The starting design is a nanobody that rests its three binding loops against a largely helical surface of its target, a gene transfer agent family protein from Hyphomicrobiales.

Target sequence: MMRDARIEQPFGDGIYPFRLGYGQITELQEKCDCGPMRLLSRLQSGDWKIEDVFETVRIGLIGGGMEPKEALKLAGRYVKERPPLESHPLALAIVFAGLAGAPDETVGE

Starting nanobody: QLQLVESGGGLVQAGGSMRLSCAASRNIRSYNMGWHRQAPGKQRELVAKILFDFPDYADSVKGRFTISRDNTKNTVYLQMNSLKVEDTAVYYCAALDVLDQKEYWGQGTQVTVSS

The predicted pose of the binder on its target:
């Protein structure tokens, strides 16, 4: 059984849902000019660009249900206006969950 | 709690090879698994890490070391080739839960490379 890729993560001033559905993955591919597997590889290896982190967080917030203008404002405040390494673990988690689904502790074991 | 146990360390001549193993007490599919090392008088440094099939290596070991994983055995390996005296260190297995950032560490295994 495939699980939804939605995760809840601390970010900025609170805990937010993030999700990369099909539409979010499509937009992320355009913004980062690579497929999501390549993006995960870049985030893992340190070959990422700051846009890879920013767009993943922004688009993930939208996929998690946040209104697009609000997602842009929040990601601007807590990703663009802060050191990019603070948000890199979150970006990695969002892309990982989007590709692998949320872990199901009992299914598939 | 995830428990990690390293094995395979010991004494080896420069230019030689050695394989380290790290057995995990639980499924490791969602962990960024890695090896770190600490030489005497130096800070602990990342050697290699792997998430899914995406490894990453410190520059000092690229082309000589290979990290791999076997999820069916909950085990991570570090194949070390062309070993140098400067590779002498205690090697630690580490697991980072990608979703909650919790870290788990093994107790380390000594690797000594003699000239």
């Amino acid at each position: 059984m495939m699980r939804d890729a939605r995760i809840e993560q601390p970010f900025g001033d609170g805990i937010y849902p993030f999700r990369l559905g099909y539409g979010q993955i499509t937009e992320l591919q355009e913004k980062c000019d690579c497929g999501p597997m390549r993006l995960l590889s870049r985030l893992q290896s340190g070959d990422w660009k700051i846009e890879d982190v920013f767009e993943t967080v922004r688009i993930g917030l939208i996929g998690g249900g946040m209104e697009p203008k609000e997602a842009l404002k929040l990601a601007g405040r807590y990703v663009k206006e802060r050191p990019p390494l603070e948000s890199h673990p979150l970006a990695l988690a969002i892309v990982f969950a989007g590709l692998a689904g949320a872990p199901d502790e009992t299914v598939g074991e | 709690q995830l428990q990690l146990v390293e094995s395979g360390g010991g004494l080896v001549q420069a230019g030689g090879s050695m394989r380290l193993s790290c057995a995990a007490s639980r499924n490791i599919r969602s962990y960024n698994m890695g090896w770190h090392r600490q030489a005497p008088g130096k800070q602990r440094e990342l050697v290699a890490k792997i998430l899914f099939d995406f490894p990453d290596y410190a520059d000092s070991v690229k082309g000589r070391f290979t990290i791999s994983r076997d999820n069916t055995k909950n085990t991570v390996y570090l194949q070390m080739n062309s070993l140098k005296v400067e590779d002498t260190a205690v090697y630690y297995c580490a697991a980072l839960d990608v979703l909650d950032q919790k870290e788990y560490w093994g107790q380390g295994t000594q690797v000594t490379v003699s000239s």

Every binding verdict here, like every structure, comes from computation rather than measurement. Residues are numbered sequentially along each chain, not by an antibody scheme.

The binder's Asn32 in CDR1 and Lys49 in CDR2 hydrogen-bond to target Gln44. Leu51, Phe52 and Phe54, also in CDR2, cover a nonpolar patch that includes target Met37, Leu40, Leu92 and Phe96. In CDR3, Val98 lies against target Ala93 and Phe96, while Leu99 reaches target Ile7 and Pro103.

Binder Ile50, in CDR2, only grazes target Gln44. What does Ile50Leu do?

Prediction: It is predicted to diminish binding sharply, and the mutant cannot be placed reliably on the target. So faint a contact does not explain the loss, though isoleucine's branching may help shape the loop.

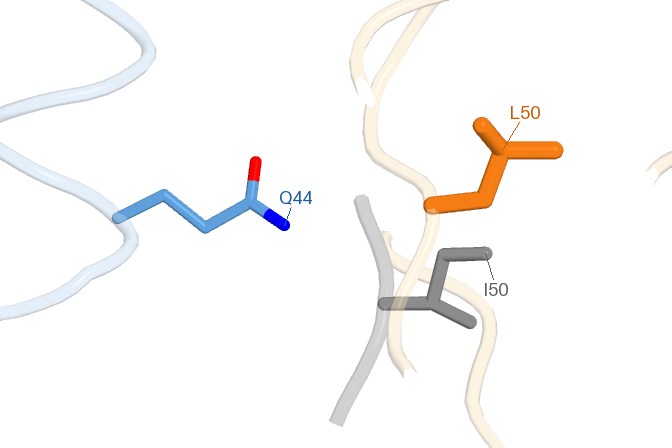
Ile50Leu beside target Gln44, with the old side chain in gray, the new one in orange and the target in blue. Throughout, dashed lines are the polar contacts of just the one model drawn; only those that persist from model to model count as bonds in the text.

In CDR3, Asp97 has no lasting contact with the target. How does Asp97His fare?

Prediction: Histidine is predicted to boost binding, and this mutant becomes the running best. His97 hydrogen-bonds to the backbone of target Asp104, while binder Arg29 and Ser30 gain bonds to the backbones of target Ala102 and Asp104, respectively. Removing a negative charge probably lets this acidic target loop settle closer.

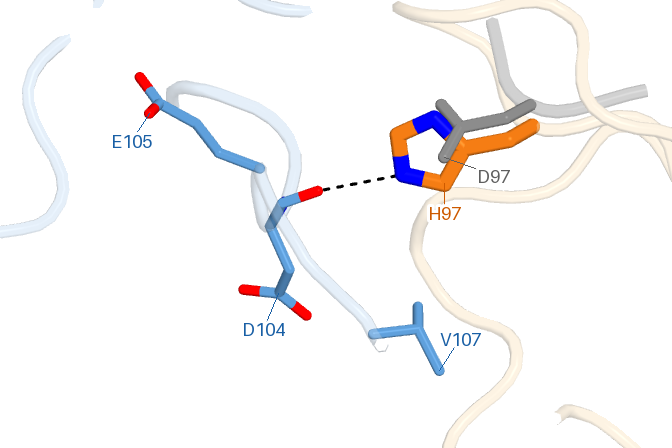
Asp97His with target Asp104, Glu105 and Val107.

Binder Asn32 hydrogen-bonds to target Gln44. What follows from Asn32Met?

Prediction: Binding is predicted to diminish greatly. Methionine lies against Gln44 without the hydrogen bond, and nearby packing shifts, with binder Val98 trading target Ala93 for Phe96. Nonpolar contact seems a poor replacement for a polar partner here.

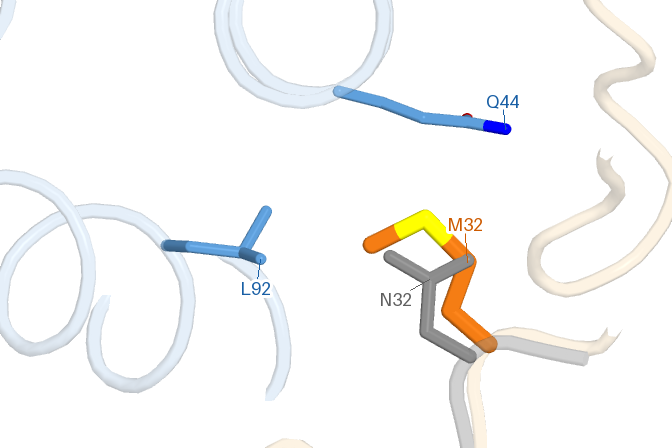
Asn32Met with target Gln44 and Leu92.

Tyr31, in CDR1, just brushes target Val107. What happens when Tyr31Phe removes its hydroxyl?

Prediction: Binding is predicted to stay about level, and the running best keeps tyrosine. Phenylalanine makes no persistent target contact, and the hydroxyl appears to add little.

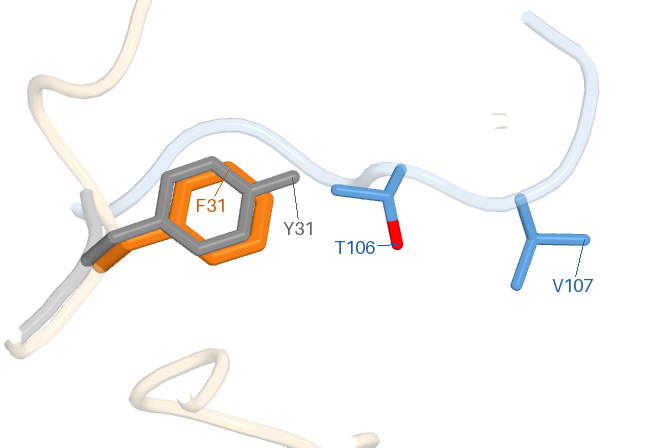
Tyr31Phe with target Thr106 and Val107.

Binder Lys49 lies along target Gln44 and hydrogen-bonds to its backbone. What is the effect of Lys49Leu?

Prediction: This substitution is predicted to diminish binding severely, leaving no dependable model of the complex. Leucine is shorter and has no side-chain donor, so the lost bond is a likely cause.

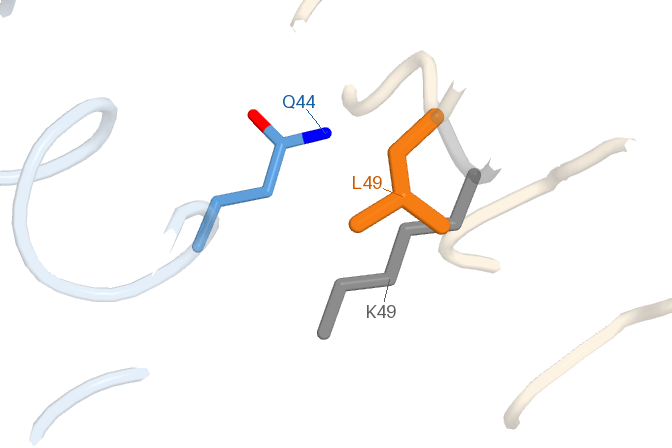
Lys49Leu with target Gln44.

Arg29, in CDR1, touches target Arg3 despite their like charges and hydrogen-bonds to the backbone of target Ala100, Gly101 and Ala102. How does Arg29Trp compare?

Prediction: Tryptophan is predicted to diminish binding by a wide margin, and the binder's placement becomes uncertain. It removes the like-charge pairing, but its rigid ring probably cannot reproduce arginine's bonds along the target loop.

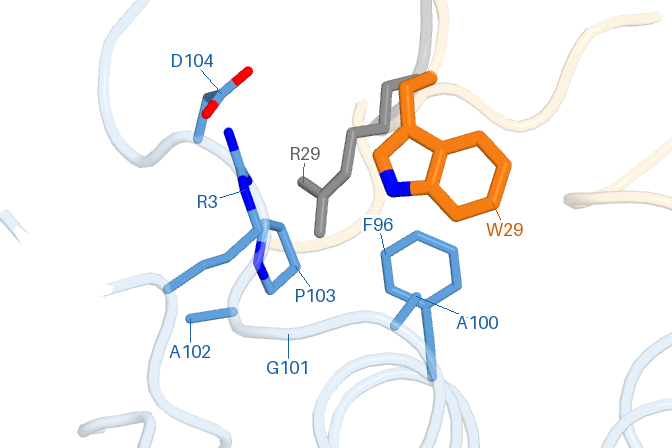
Arg29Trp, laid onto the earlier design's pose, with target Arg3, Phe96 and Ala100 through Asp104.

Binder Leu51 sits against target Leu92 and Phe96. What comes of Leu51Asn?

Prediction: The mutant is predicted to have greatly diminished binding, with no trustworthy bound arrangement. A polar amide likely pays to shed its water against these nonpolar side chains and gets little back.

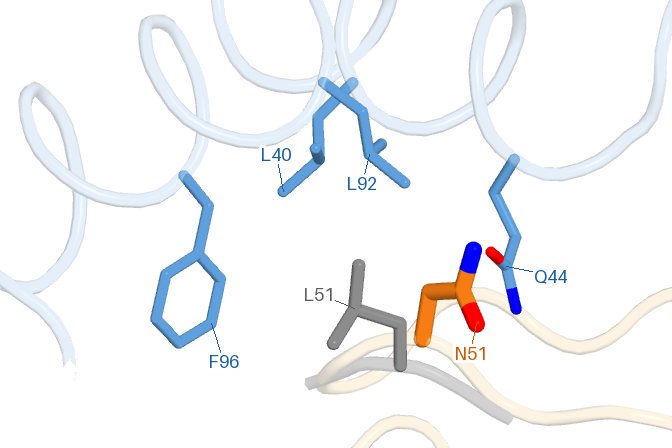
Leu51Asn, overlaid on the earlier design's pose, with target Leu40, Gln44, Leu92 and Phe96.

Binder Phe54 covers target Met37, Leu40 and Ser41, and its backbone hydrogen-bonds to target Gln44. What does Phe54Leu change?

Prediction: It is predicted to boost binding and joins His97 in the running best. Leucine keeps the packing, although the backbone bond is not seen in this model. Binder Leu51 gains contact with target Gln44, as does binder Val98 with target Leu92, suggesting that the smaller side chain allows closer seating.

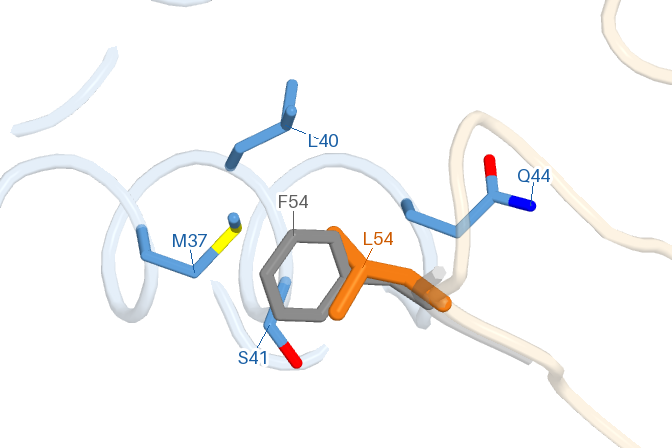
Phe54Leu with target Met37, Leu40, Ser41 and Gln44.

Ser30, in CDR1, now touches target Pro103 and hydrogen-bonds to the backbone of target Asp104. Where does Ser30Asp lead?

Prediction: Aspartate is predicted to diminish binding steeply, and no convincing complex emerges. Repulsion from Asp104 is a plausible reason, in keeping with the result at binder position 97.

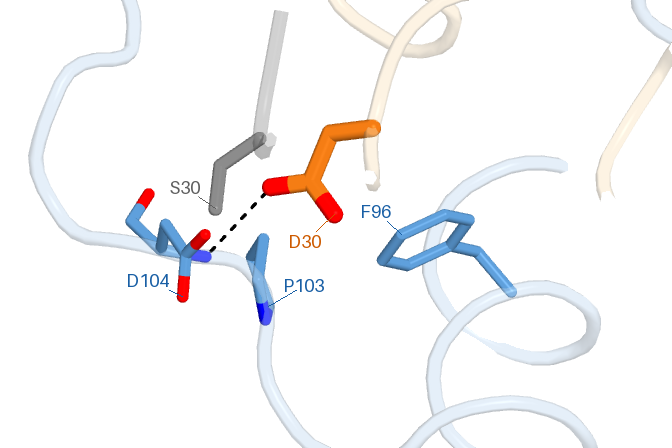
Ser30Asp with target Phe96, Pro103 and Asp104.

Gln101, in CDR3, rests on target Pro89. How does Gln101Tyr turn out?

Prediction: It is predicted to diminish binding. Tyrosine still meets Pro89, while binder Arg26 loses contact with target Glu109. The ring gains no new partner, but the local contacts give no clear reason for the decline.

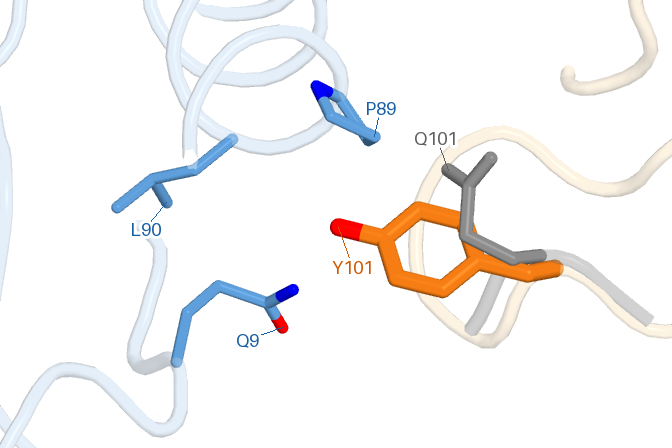
Gln101Tyr with target Gln9, Pro89 and Leu90.

Binder Val98 nestles among target Leu92, Ala93 and Pro103. What happens with Val98Trp?

Prediction: Binding is predicted to diminish drastically, and how the mutant would sit is unresolved. Tryptophan is probably too bulky for the space between the target's helix and loop.

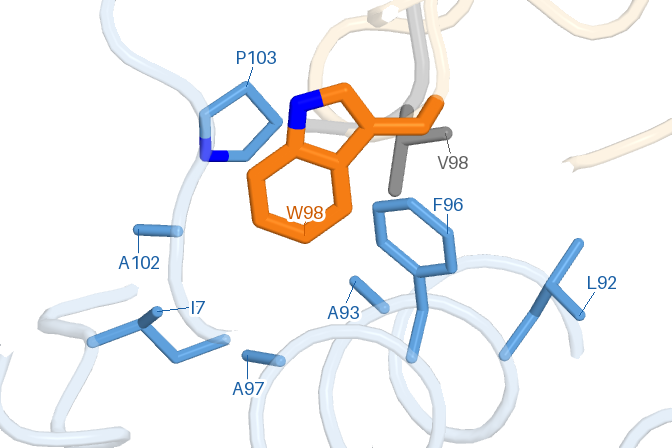
Val98Trp with target residues including Leu92, Ala93, Phe96 and Pro103.

From the same valine and the same contacts, what does Val98Phe do?

Prediction: Phenylalanine, too, is predicted to diminish binding greatly. It touches target Ala93, Phe96, Ala97 and Pro103, but binder Arg29 loses its bonds to the backbone of target Gly101 and Ala102. Both aromatic substitutions fit the idea that bulk here displaces the target loop.

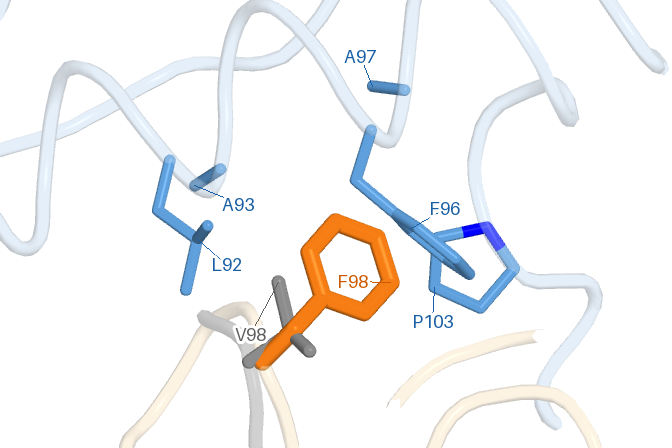
Val98Phe with target Leu92, Ala93, Phe96, Ala97 and Pro103.

Asp100, in CDR3, hydrogen-bonds to target Thr106. What is the result of Asp100Asn?

Prediction: Predicted binding is essentially unchanged, so aspartate stays. Asparagine keeps the bond, which apparently needs no charge. Some contacts elsewhere lapse, including a salt bridge from binder Arg29 to target Asp104, without an evident net cost.

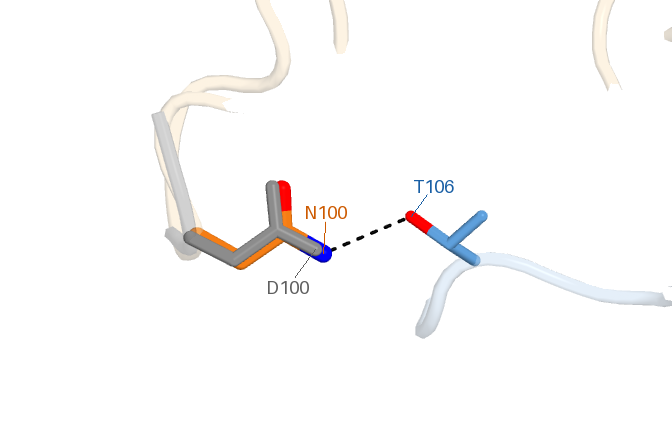
Asp100Asn with target Thr106.

Binder Asn32 still hydrogen-bonds to target Gln44. How does Asn32Gln, one carbon longer, fare?

Prediction: The longer amide is predicted to diminish binding. It only skims Gln44, and binder Arg29 loses its bond to the backbone of target Gly101. Taken with the methionine mutant, this suggests that both polarity and reach matter here.

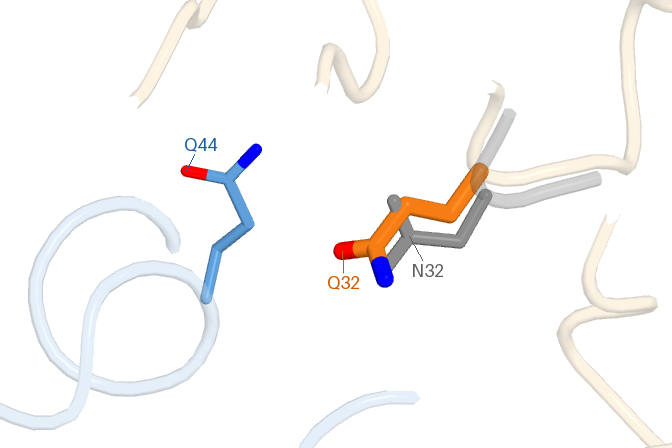
Asn32Gln with target Gln44.

In the running best, Phe52 of CDR2 leans on target Met37. What follows from Phe52Leu?

Prediction: Leucine is predicted to boost binding and is carried forward. It settles against target Phe96 and Ala100 instead, while binder Leu51 gives up its contact with target Gln44. The smaller, branched side chain may fit that helix better than the ring does.

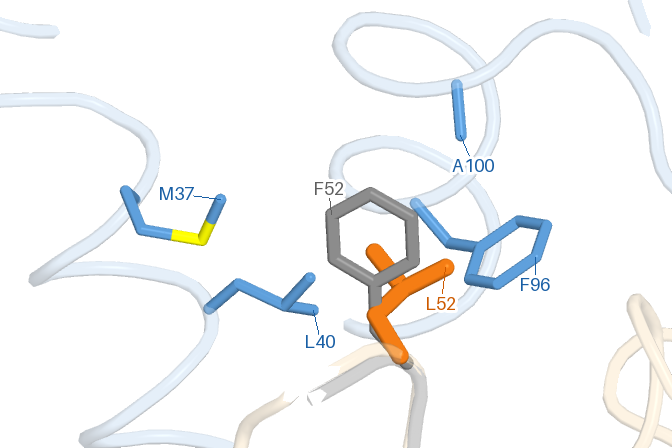
Phe52Leu with target Met37, Leu40, Phe96 and Ala100.

Binder Leu54 contacts target Met37, Leu40 and Ser41, and its backbone now hydrogen-bonds to target Gln44. What is the effect of Leu54Pro?

Prediction: Proline is predicted to diminish binding heavily. It holds no stable target contact, binder Asn32 loses its bond to Gln44, and binder Leu51 and Val98 leave target Leu92. Leu52 of the binder picks up target Met37 and Leu40, apparently without compensating. With a constrained backbone and no amide hydrogen, proline probably reshapes CDR2.

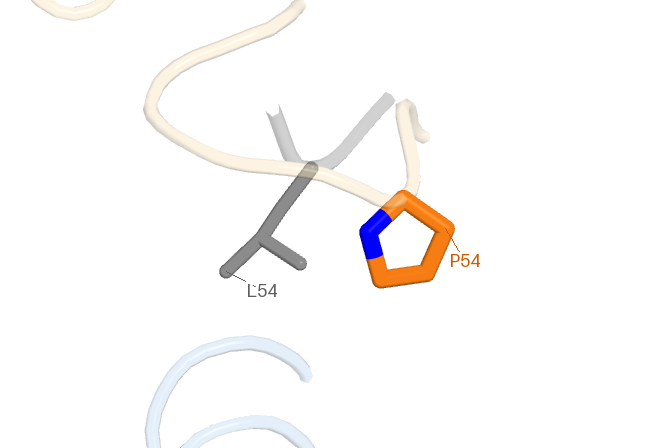
Leu54Pro, with the old binder laid onto the new pose and no target residue near enough to draw.

The overall best design combines Phe52Leu, Phe54Leu and Asp97His. It is predicted to bind far better than the start, and its interface is modelled with confidence.

Final nanobody: QLQLVESGGGLVQAGGSMRLSCAASRNIRSYNMGWHRQAPGKQRELVAKILLDLPDYADSVKGRFTISRDNTKNTVYLQMNSLKVEDTAVYYCAALHVLDQKEYWGQGTQVTVSS

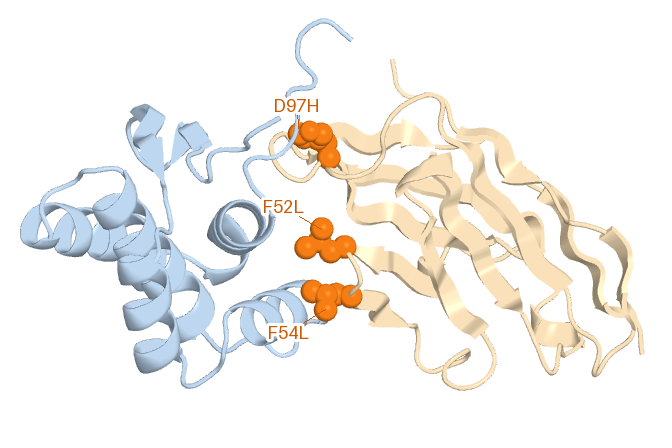
The whole final complex, with the target in pale blue, the binder in pale orange and the side chains that differ from the start as orange spheres.

For this target, the predictions favor a core of modestly sized aliphatic side chains. Leucines at binder positions 51, 52 and 54 cover the helical patch around target Met37, Leu40, Leu92 and Phe96, and a compact valine at binder position 98 fits between helix and loop. Binder Leu99 extends the packing, though no mutant tests it.

Around that core, they favor hydrogen-bonding groups of suitable length. Binder Asn32 and Lys49 engage target Gln44, while binder Arg29, Ser30 and His97 hold the target backbone between Ala100 and Asp104. Either aspartate or asparagine at binder position 100 serves target Thr106.

On the binder, the predictions argue against negative charge at 30 or 97, aromatic bulk at 29, 98 or 101, a polar amide at 51, longer side chains at 32, leucine at 49 and proline at 54. They also favor keeping Ile50, although it scarcely meets the target.